# Side-chain swaps in a minibinder against a flavodoxin-like protein

The target was a flavodoxin-like fold domain-containing protein from Pseudomonadota.

Target sequence: MSKILVISGHPDLKASNTNSLIINELKESMENVEVRRLDTLYPTYAIDIEAEQQALIDADIVVLQFPFYWYSVPALLKKWIDDVLAYNFAYGSQGDKLKGKDMVLSFTIGGPKESYDPQGFNHFPIEELMKPLQQTAYLTQMNYHAPVYTHGMVYIEGVYNTLDAVEGRAKVHAERLIEMLKTLLK

Starting binder: DDDDEMDELFDLLAKTGDKDTAQRILAAASSKGSAAEFKKKLAEVYKSGKISKEIFEMGFDFIPD

Predicted structure:
Amino acid sequence: MSKILVISGHPDLKASNTNSLIINELKESMENVEVRRLDTLYPTYAIDIEAEQQALIDADIVVLQFPFYWYSVPALLKKWIDDVLAYNFAYGSQGDKLKGKDMVLSFTIGGPKESYDPQGFNHFPIEELMKPLQQTAYLTQMNYHAPVYTHGMVYIEGVYNTLDAVEGRAKVHAERLIEMLKTLLK
Amino acid sequence: DDDDEMDELFDLLAKTGDKDTAQRILAAASSKGSAAEFKKKLAEVYKSGKISKEIFEMGFDFIPD
Repeated sequence: MSKILVISGHPDLKASNTNSLIINELKESMENVEVRRLDTLYPTYAIDIEAEQQALIDADIVVLQFPFYWYSVPALLKKWIDDVLAYNFAYGSQGDKLKGKDMVLSFTIGGPKESYDPQGFNHFPIEELMKPLQQTAYLTQMNYHAPVYTHGMVYIEGVYNTLDAVEGRAKVHAERLIEMLKTLLK
Repeated sequence: DDDDEMDELFDLLAKTGDKDTAQRILAAASSKGSAAEFKKKLAEVYKSGKISKEIFEMGFDFIPD
């Protein structure tokens, strides 16, 4: 049975109605899932590199779950990447420990889909903004897959969306993520 | 006072027709208080009819999920 490792990069996961729901749906729907919540494990950004590297060694599929902050990953997830994907583990002449694993991006976006277009106010399609992470997968010899992402993950009580609508959107996101993971496990 | 600066930025936002300028104003406004204060003011300005739906949604990238 293949092992799925979920790295939650949300800086305060319990406060997120979207990321926490997505992770819970994944845990409930799939077997052999380990979730590592960086916010609770590393509140001071002091990454236990050996523990994280061992979790990666044991995994066949690595899912990065995060909110899209400043057109990228949140700072704690970036710190995890910088520290954990180390010389002679993830790259370098002896650094083949991630080779052949699947890397899956799963993230939530506040801004509307139409803005992430050459004629929109964010200018770039999401896929263009993911190129640094795609290159990270290539350098570490992981298999990169089309990202799973959902726009409009915002509600403002009485003004924009309802909590039920946002939670429904998060469930649809989770279904798409689960479907992709099941395809990879085949 | 950060609250006064946020209010001034939202007043400027309501007068701005250029989207790139509006985005910079929203980014600046988001830094002048808590995320909750920014979210509340953005909603108030939208409900009052002072900004379009597009400008309102532009602010969403500055609201933490």

All structures and outcomes here were computed from predictions of the interface, not measured.

Variant 1. As I read the prediction, swapping Q to H at position 23 and E to K at position 54 was a non-event for binding. Binder H23 traded hydrogen bonds with target Y71 and N122 for packing against F121, which position 54 stopped touching. The starting design remained the parent, the best design so far.

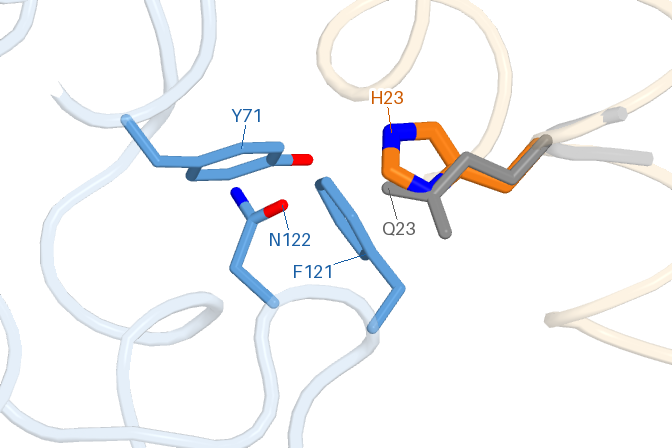
Q to H at position 23, with the old side chain gray, the new one orange, and target Y71, F121 and N122 blue. Dashes in these pictures mark polar contacts in a single prediction; some don't hold up in repeat predictions, and the text doesn't count them.

Variant 2. It seemed that M to W at position 58 with D to H at position 65 left predicted affinity lower. Binder W58 still rested on target F121, and H65 picked up contacts including P67, Y69 and I109. Binder Q23, however, lost its hydrogen bonds to target Y71 and N122, which the added packing may not have repaid.

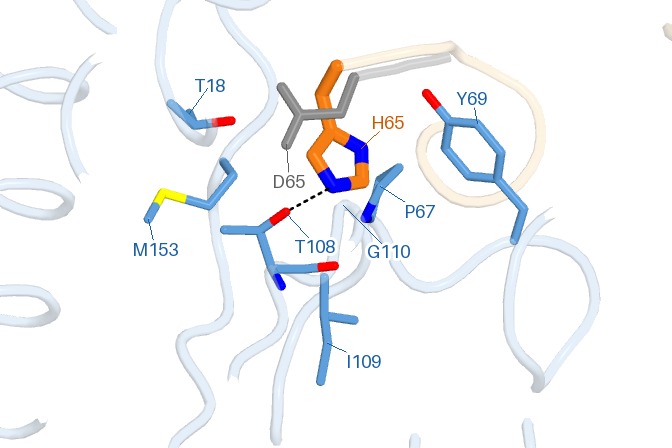
D to H at position 65, with target T18, P67, Y69 and T108.

Variant 3. With K to L at position 47 and F to Q at position 62, predicted engagement faded sharply. In the parent, K47 lay against target V159 and F62 against target W70. The variant could not be placed reliably, so blaming the lost aromatic pairing would be only a guess.

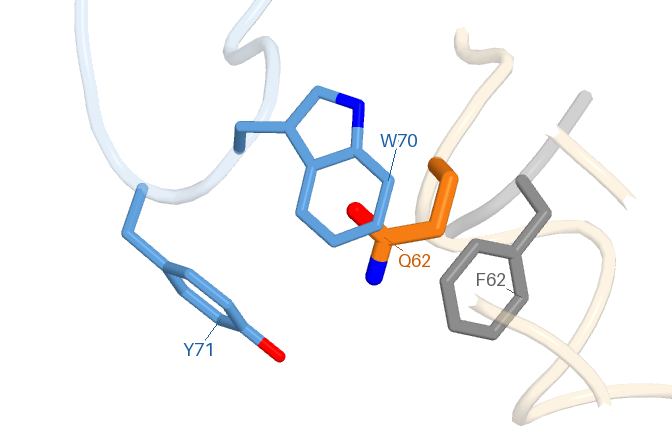
F to Q at position 62, with target W70 and Y71.

Variant 4. With D to P at position 20, the modelled association was about as strong as the parent's. Binder D20 only grazed target H123, and P20 had no lasting contact. Proline often disrupts helices, but this peripheral spot in helix 2 apparently tolerated it.

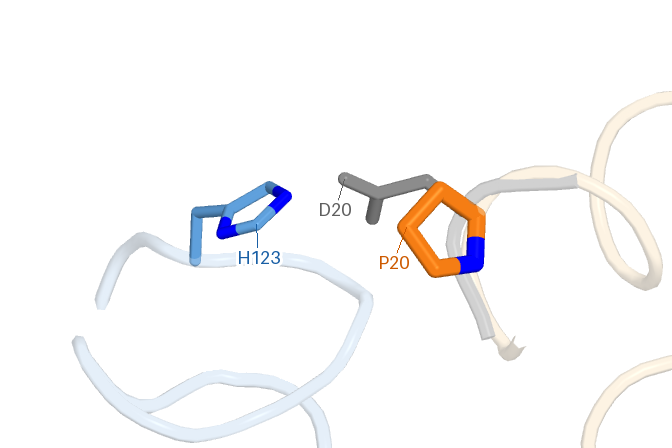
D to P at position 20, with target H123.

Variant 5. Swapping F to W at position 60 and D to A at position 61 left a far weaker predicted binder. The parent's F60 lay on target G110, V154 and Y160, while its D61 hydrogen-bonded to target G111, Y116 and N122. Tryptophan may have been too bulky, but no dependable bound structure emerged to show it.

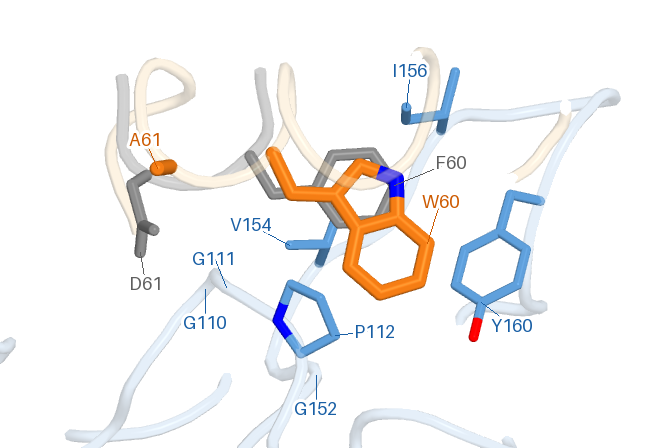
F to W at position 60 and D to A at position 61, with target G110, G111, V154 and Y160.

Variant 6. The variant with A to L at position 43 and F to V at position 56 was expected to bind less tightly than the parent. Binder L43 added contact with target I156, but V56 lost the phenylalanine's hold on target I156, V159 and Y160. Valine was probably too short to reach this hydrophobic loop.

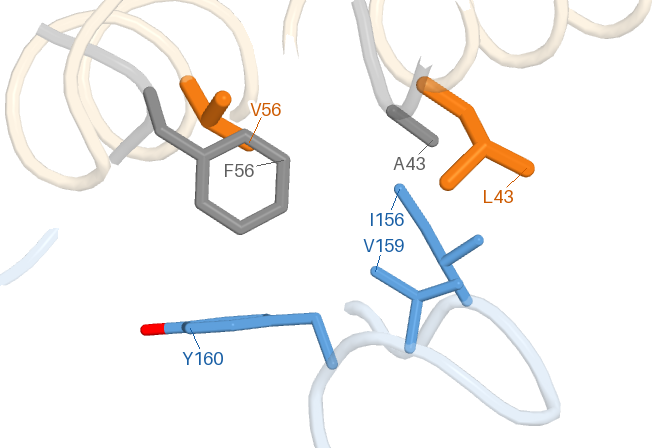
A to L at position 43 and F to V at position 56, with target I156, V159 and Y160.

Variant 7. To my eye, Q to H at position 23 with F to Q at position 60 was a predicted loss for binding. Binder Q60 still touched target G110, V154 and Y160, and even hydrogen-bonded to Y160. Since H23 was tolerated in variant 1, the likelier cost was replacing a ring with an amide on a largely nonpolar surface.

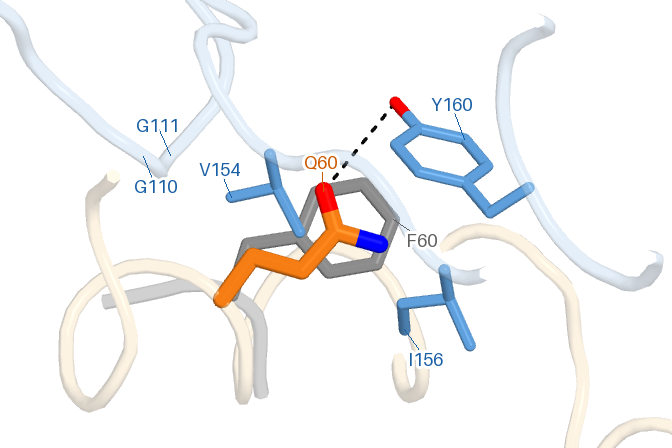
F to Q at position 60, with target G110, V154 and Y160.

Variant 8. It appeared that S to R at position 31 with F to L at position 56 left computed affinity higher, and this became the parent. Binder R31 reached target W70, a ring well suited to arginine's flat, charged end. Binder L56 retained only target Y160, while A27, A43 and E57 gained contacts with target W70, I156 and Y160, respectively. Either swap could have been responsible.

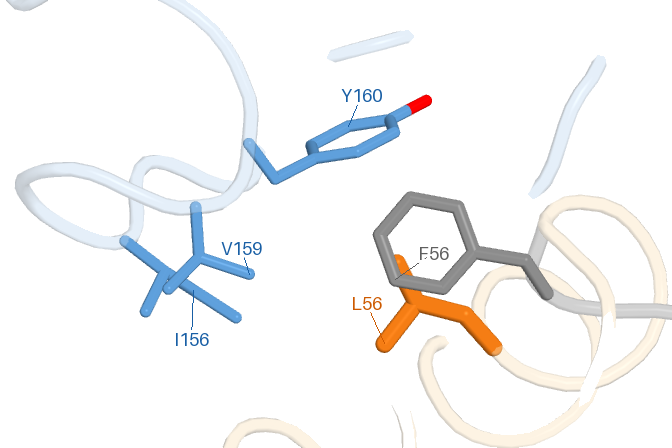
F to L at position 56, with target I156, V159 and Y160.

Variant 9. With K to R at position 53 and E to S at position 54, modelled engagement fell steeply. Binder R53 settled against target Y160, but S54 let go of target F121. Farther away, binder A27 and R31 both left target W70. Position 54 had lost F121 harmlessly in variant 1, so local contacts did not explain the drop.

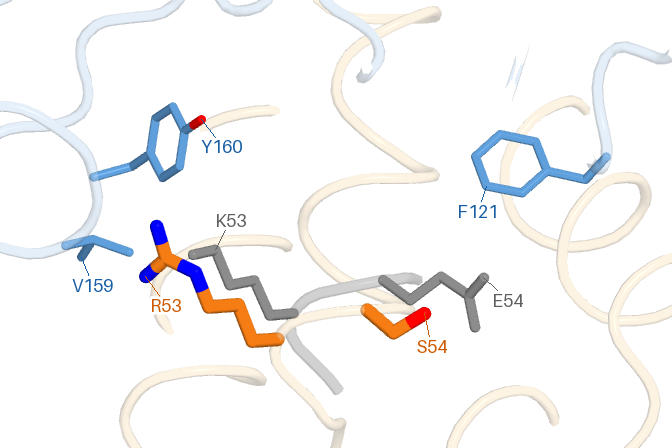
K to R at position 53 and E to S at position 54, with target F121, V159 and Y160.

Variant 10. With D to S at position 65, the predicted association was stronger than the parent's, and this lone swap was carried forward. The binder's last residue kept its backbone hydrogen bonds to target S16 and T18 and added a hydrogen bond to T108, though it left V154. A small, neutral hydroxyl plausibly suited this site better than a carboxylate.

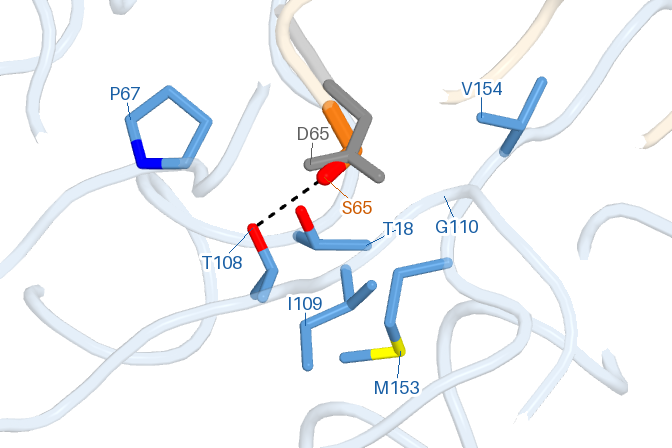
D to S at position 65, with target T18, T108, M153 and V154.

Variant 11. Swapping A to G at position 43 and D to A at position 61 gave a stronger predicted binder, the new parent. Binder G43 only brushed target I156 and V159. Binder A61 gave up hydrogen bonds to target Y116 and N122 but kept its backbone bond to W70, and binder F60 gained target G111. Perhaps stripping water from the aspartate had cost more than its bonds returned, though neither swap was tested alone.

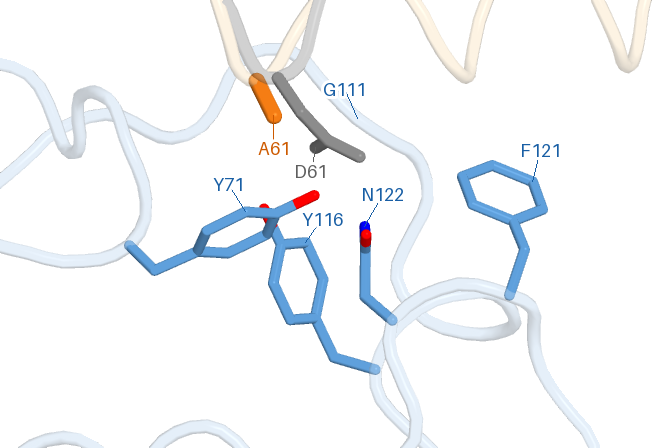
D to A at position 61, with target Y71, G111, Y116 and N122.

Variant 12. The variant with F to Y at position 60 was expected to bind about as well as the parent, which stayed. The ring still covered target G110, G111 and V154 but lost I156 and Y160. New contacts from binder K47 to target E157 and G158 may have compensated.

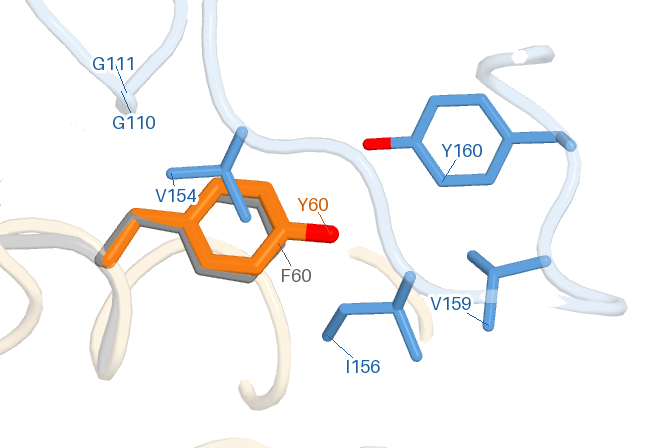
F to Y at position 60, with target G110, G111, V154 and Y160.

Variant 13. As I saw it, G to V at position 43 with F to M at position 62 was a computed loss for binding. Binder M62 held target W70 but not Y71, suggesting that a ring spanned the pair better. Binder V43 met target I156 and may have displaced binder K39, which lost target Y155 and I156.

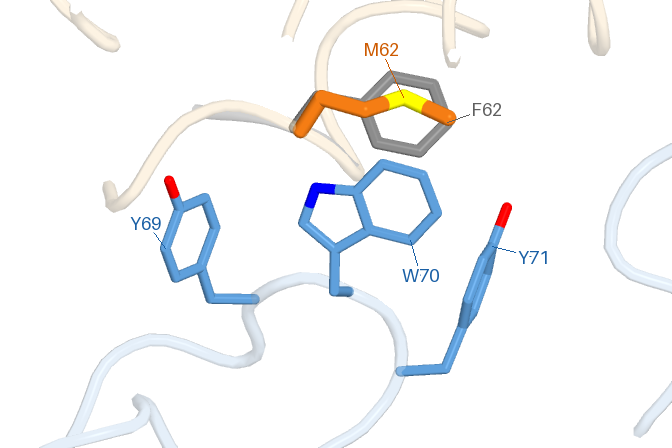
F to M at position 62, with target Y69, W70 and Y71.

Variant 14. It seemed that T to E at position 21 with R to S at position 31 left predicted affinity about where it was, so the parent stood. Position 21 made no lasting contact either way, and binder S31 no longer reached target W70. That contact looked dispensable, hinting that L56 had mattered more in variant 8.

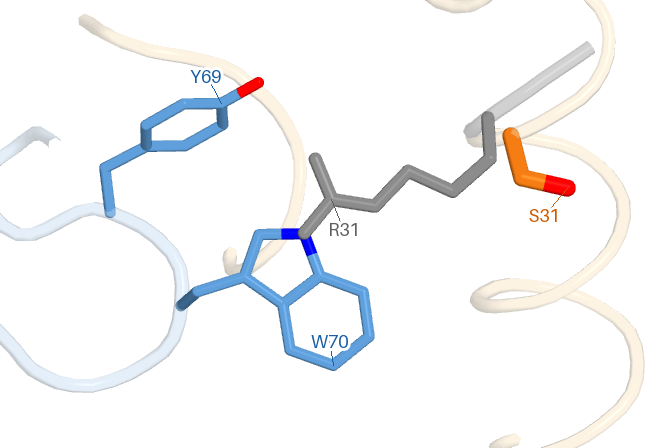
R to S at position 31, with target Y69 and W70.

Variant 15. With A to P at position 35 and S to N at position 65, modelled engagement held roughly steady, and neither swap was kept. Binder P35 merely skimmed target Y69. Binder N65 lost the hydrogen bond to target T108 but touched V154 and preserved its backbone bonds to S16 and T18, possibly an even trade.

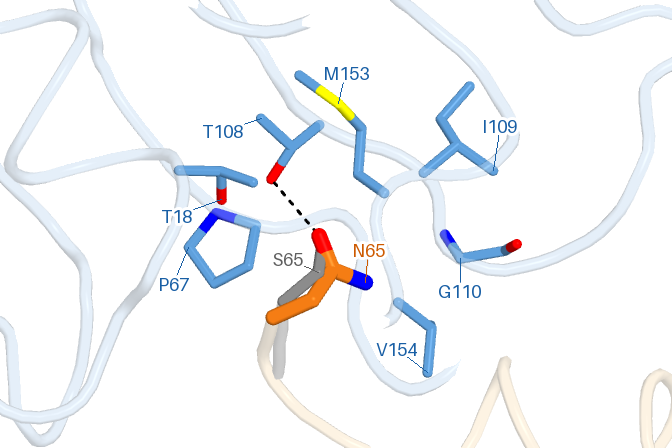
S to N at position 65, with target T18, T108, M153 and V154.

Variant 16. With K to T at position 47 and A to L at position 61, the computed association was far weaker than the parent's. Binder T47 hardly reached target V159, where lysine's long chain had rested. Binder L61 added packing on target W70, but its bulk may have shifted the fit, since binder Q23, R31 and F60 each lost contact with part of the target.

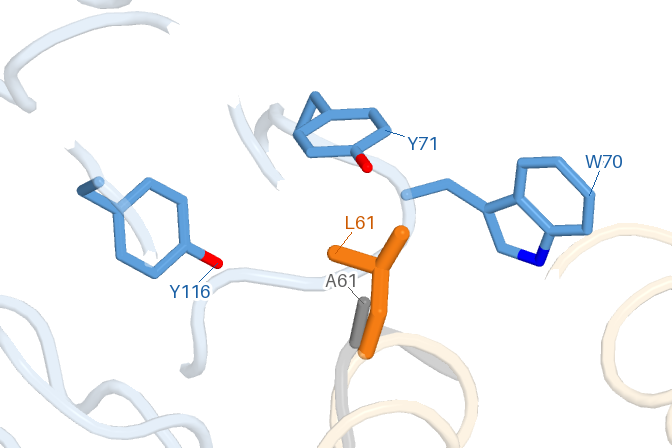
A to L at position 61, with target W70, Y71 and Y116.

Variant 17. Swapping A to V at position 27 and S to M at position 30 left a weaker predicted binder. Both larger side chains pressed on target W70, while binder Q23 lost its hydrogen bonds to target Y71, F121 and N122. The extra volume may have nudged helix 2 out of place.

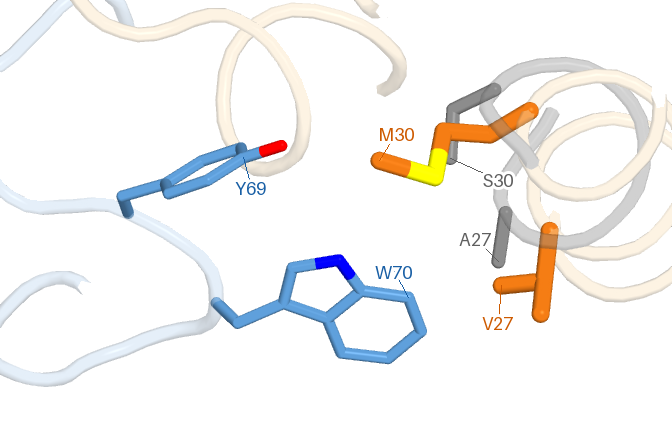
A to V at position 27 and S to M at position 30, with target Y69 and W70.

The best design was variant 11, predicted to bind far better than the start. It carried S to R at position 31, A to G at position 43, F to L at position 56, D to A at position 61 and D to S at position 65.

Final binder: DDDDEMDELFDLLAKTGDKDTAQRILAAASRKGSAAEFKKKLGEVYKSGKISKEILEMGFAFIPS

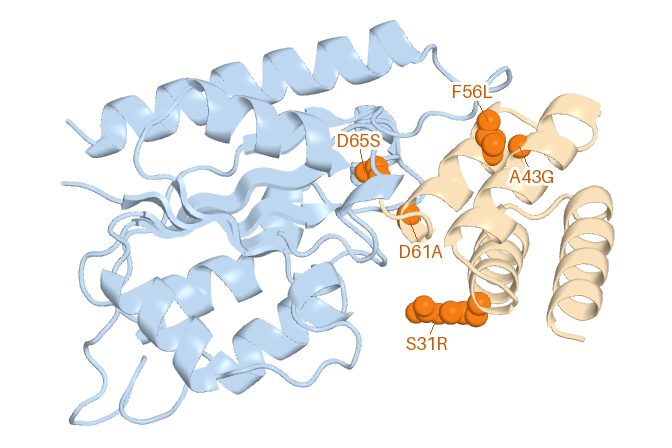
The final complex, with the target pale blue, the binder pale orange and the changed side chains as orange spheres.

For this target, the predictions favored an interface built around helix 4: phenylalanine or tyrosine at binder position 60 over target G110, G111 and V154, phenylalanine at 62 against target W70 and Y71, and a small alanine between them. Around that core, they favored leucine at 56 on target Y160, lysine at 47 on target V159, and very little bulk at 43. At 65, neutral serine or asparagine suited the site beside target S16 and T18. Binder Q23 and K39 supplied flanking hydrogen bonds, while positions 20, 21, 31 and 35 tolerated change.

The predictions argued against extra bulk at 27, 30, 43 and 61, tryptophan or glutamine at 60, valine at 56, and replacing K47 or F62. They also disfavored R53 with S54, and W58 with H65. Each warning came from paired swaps, so the blame on any one residue remained an inference.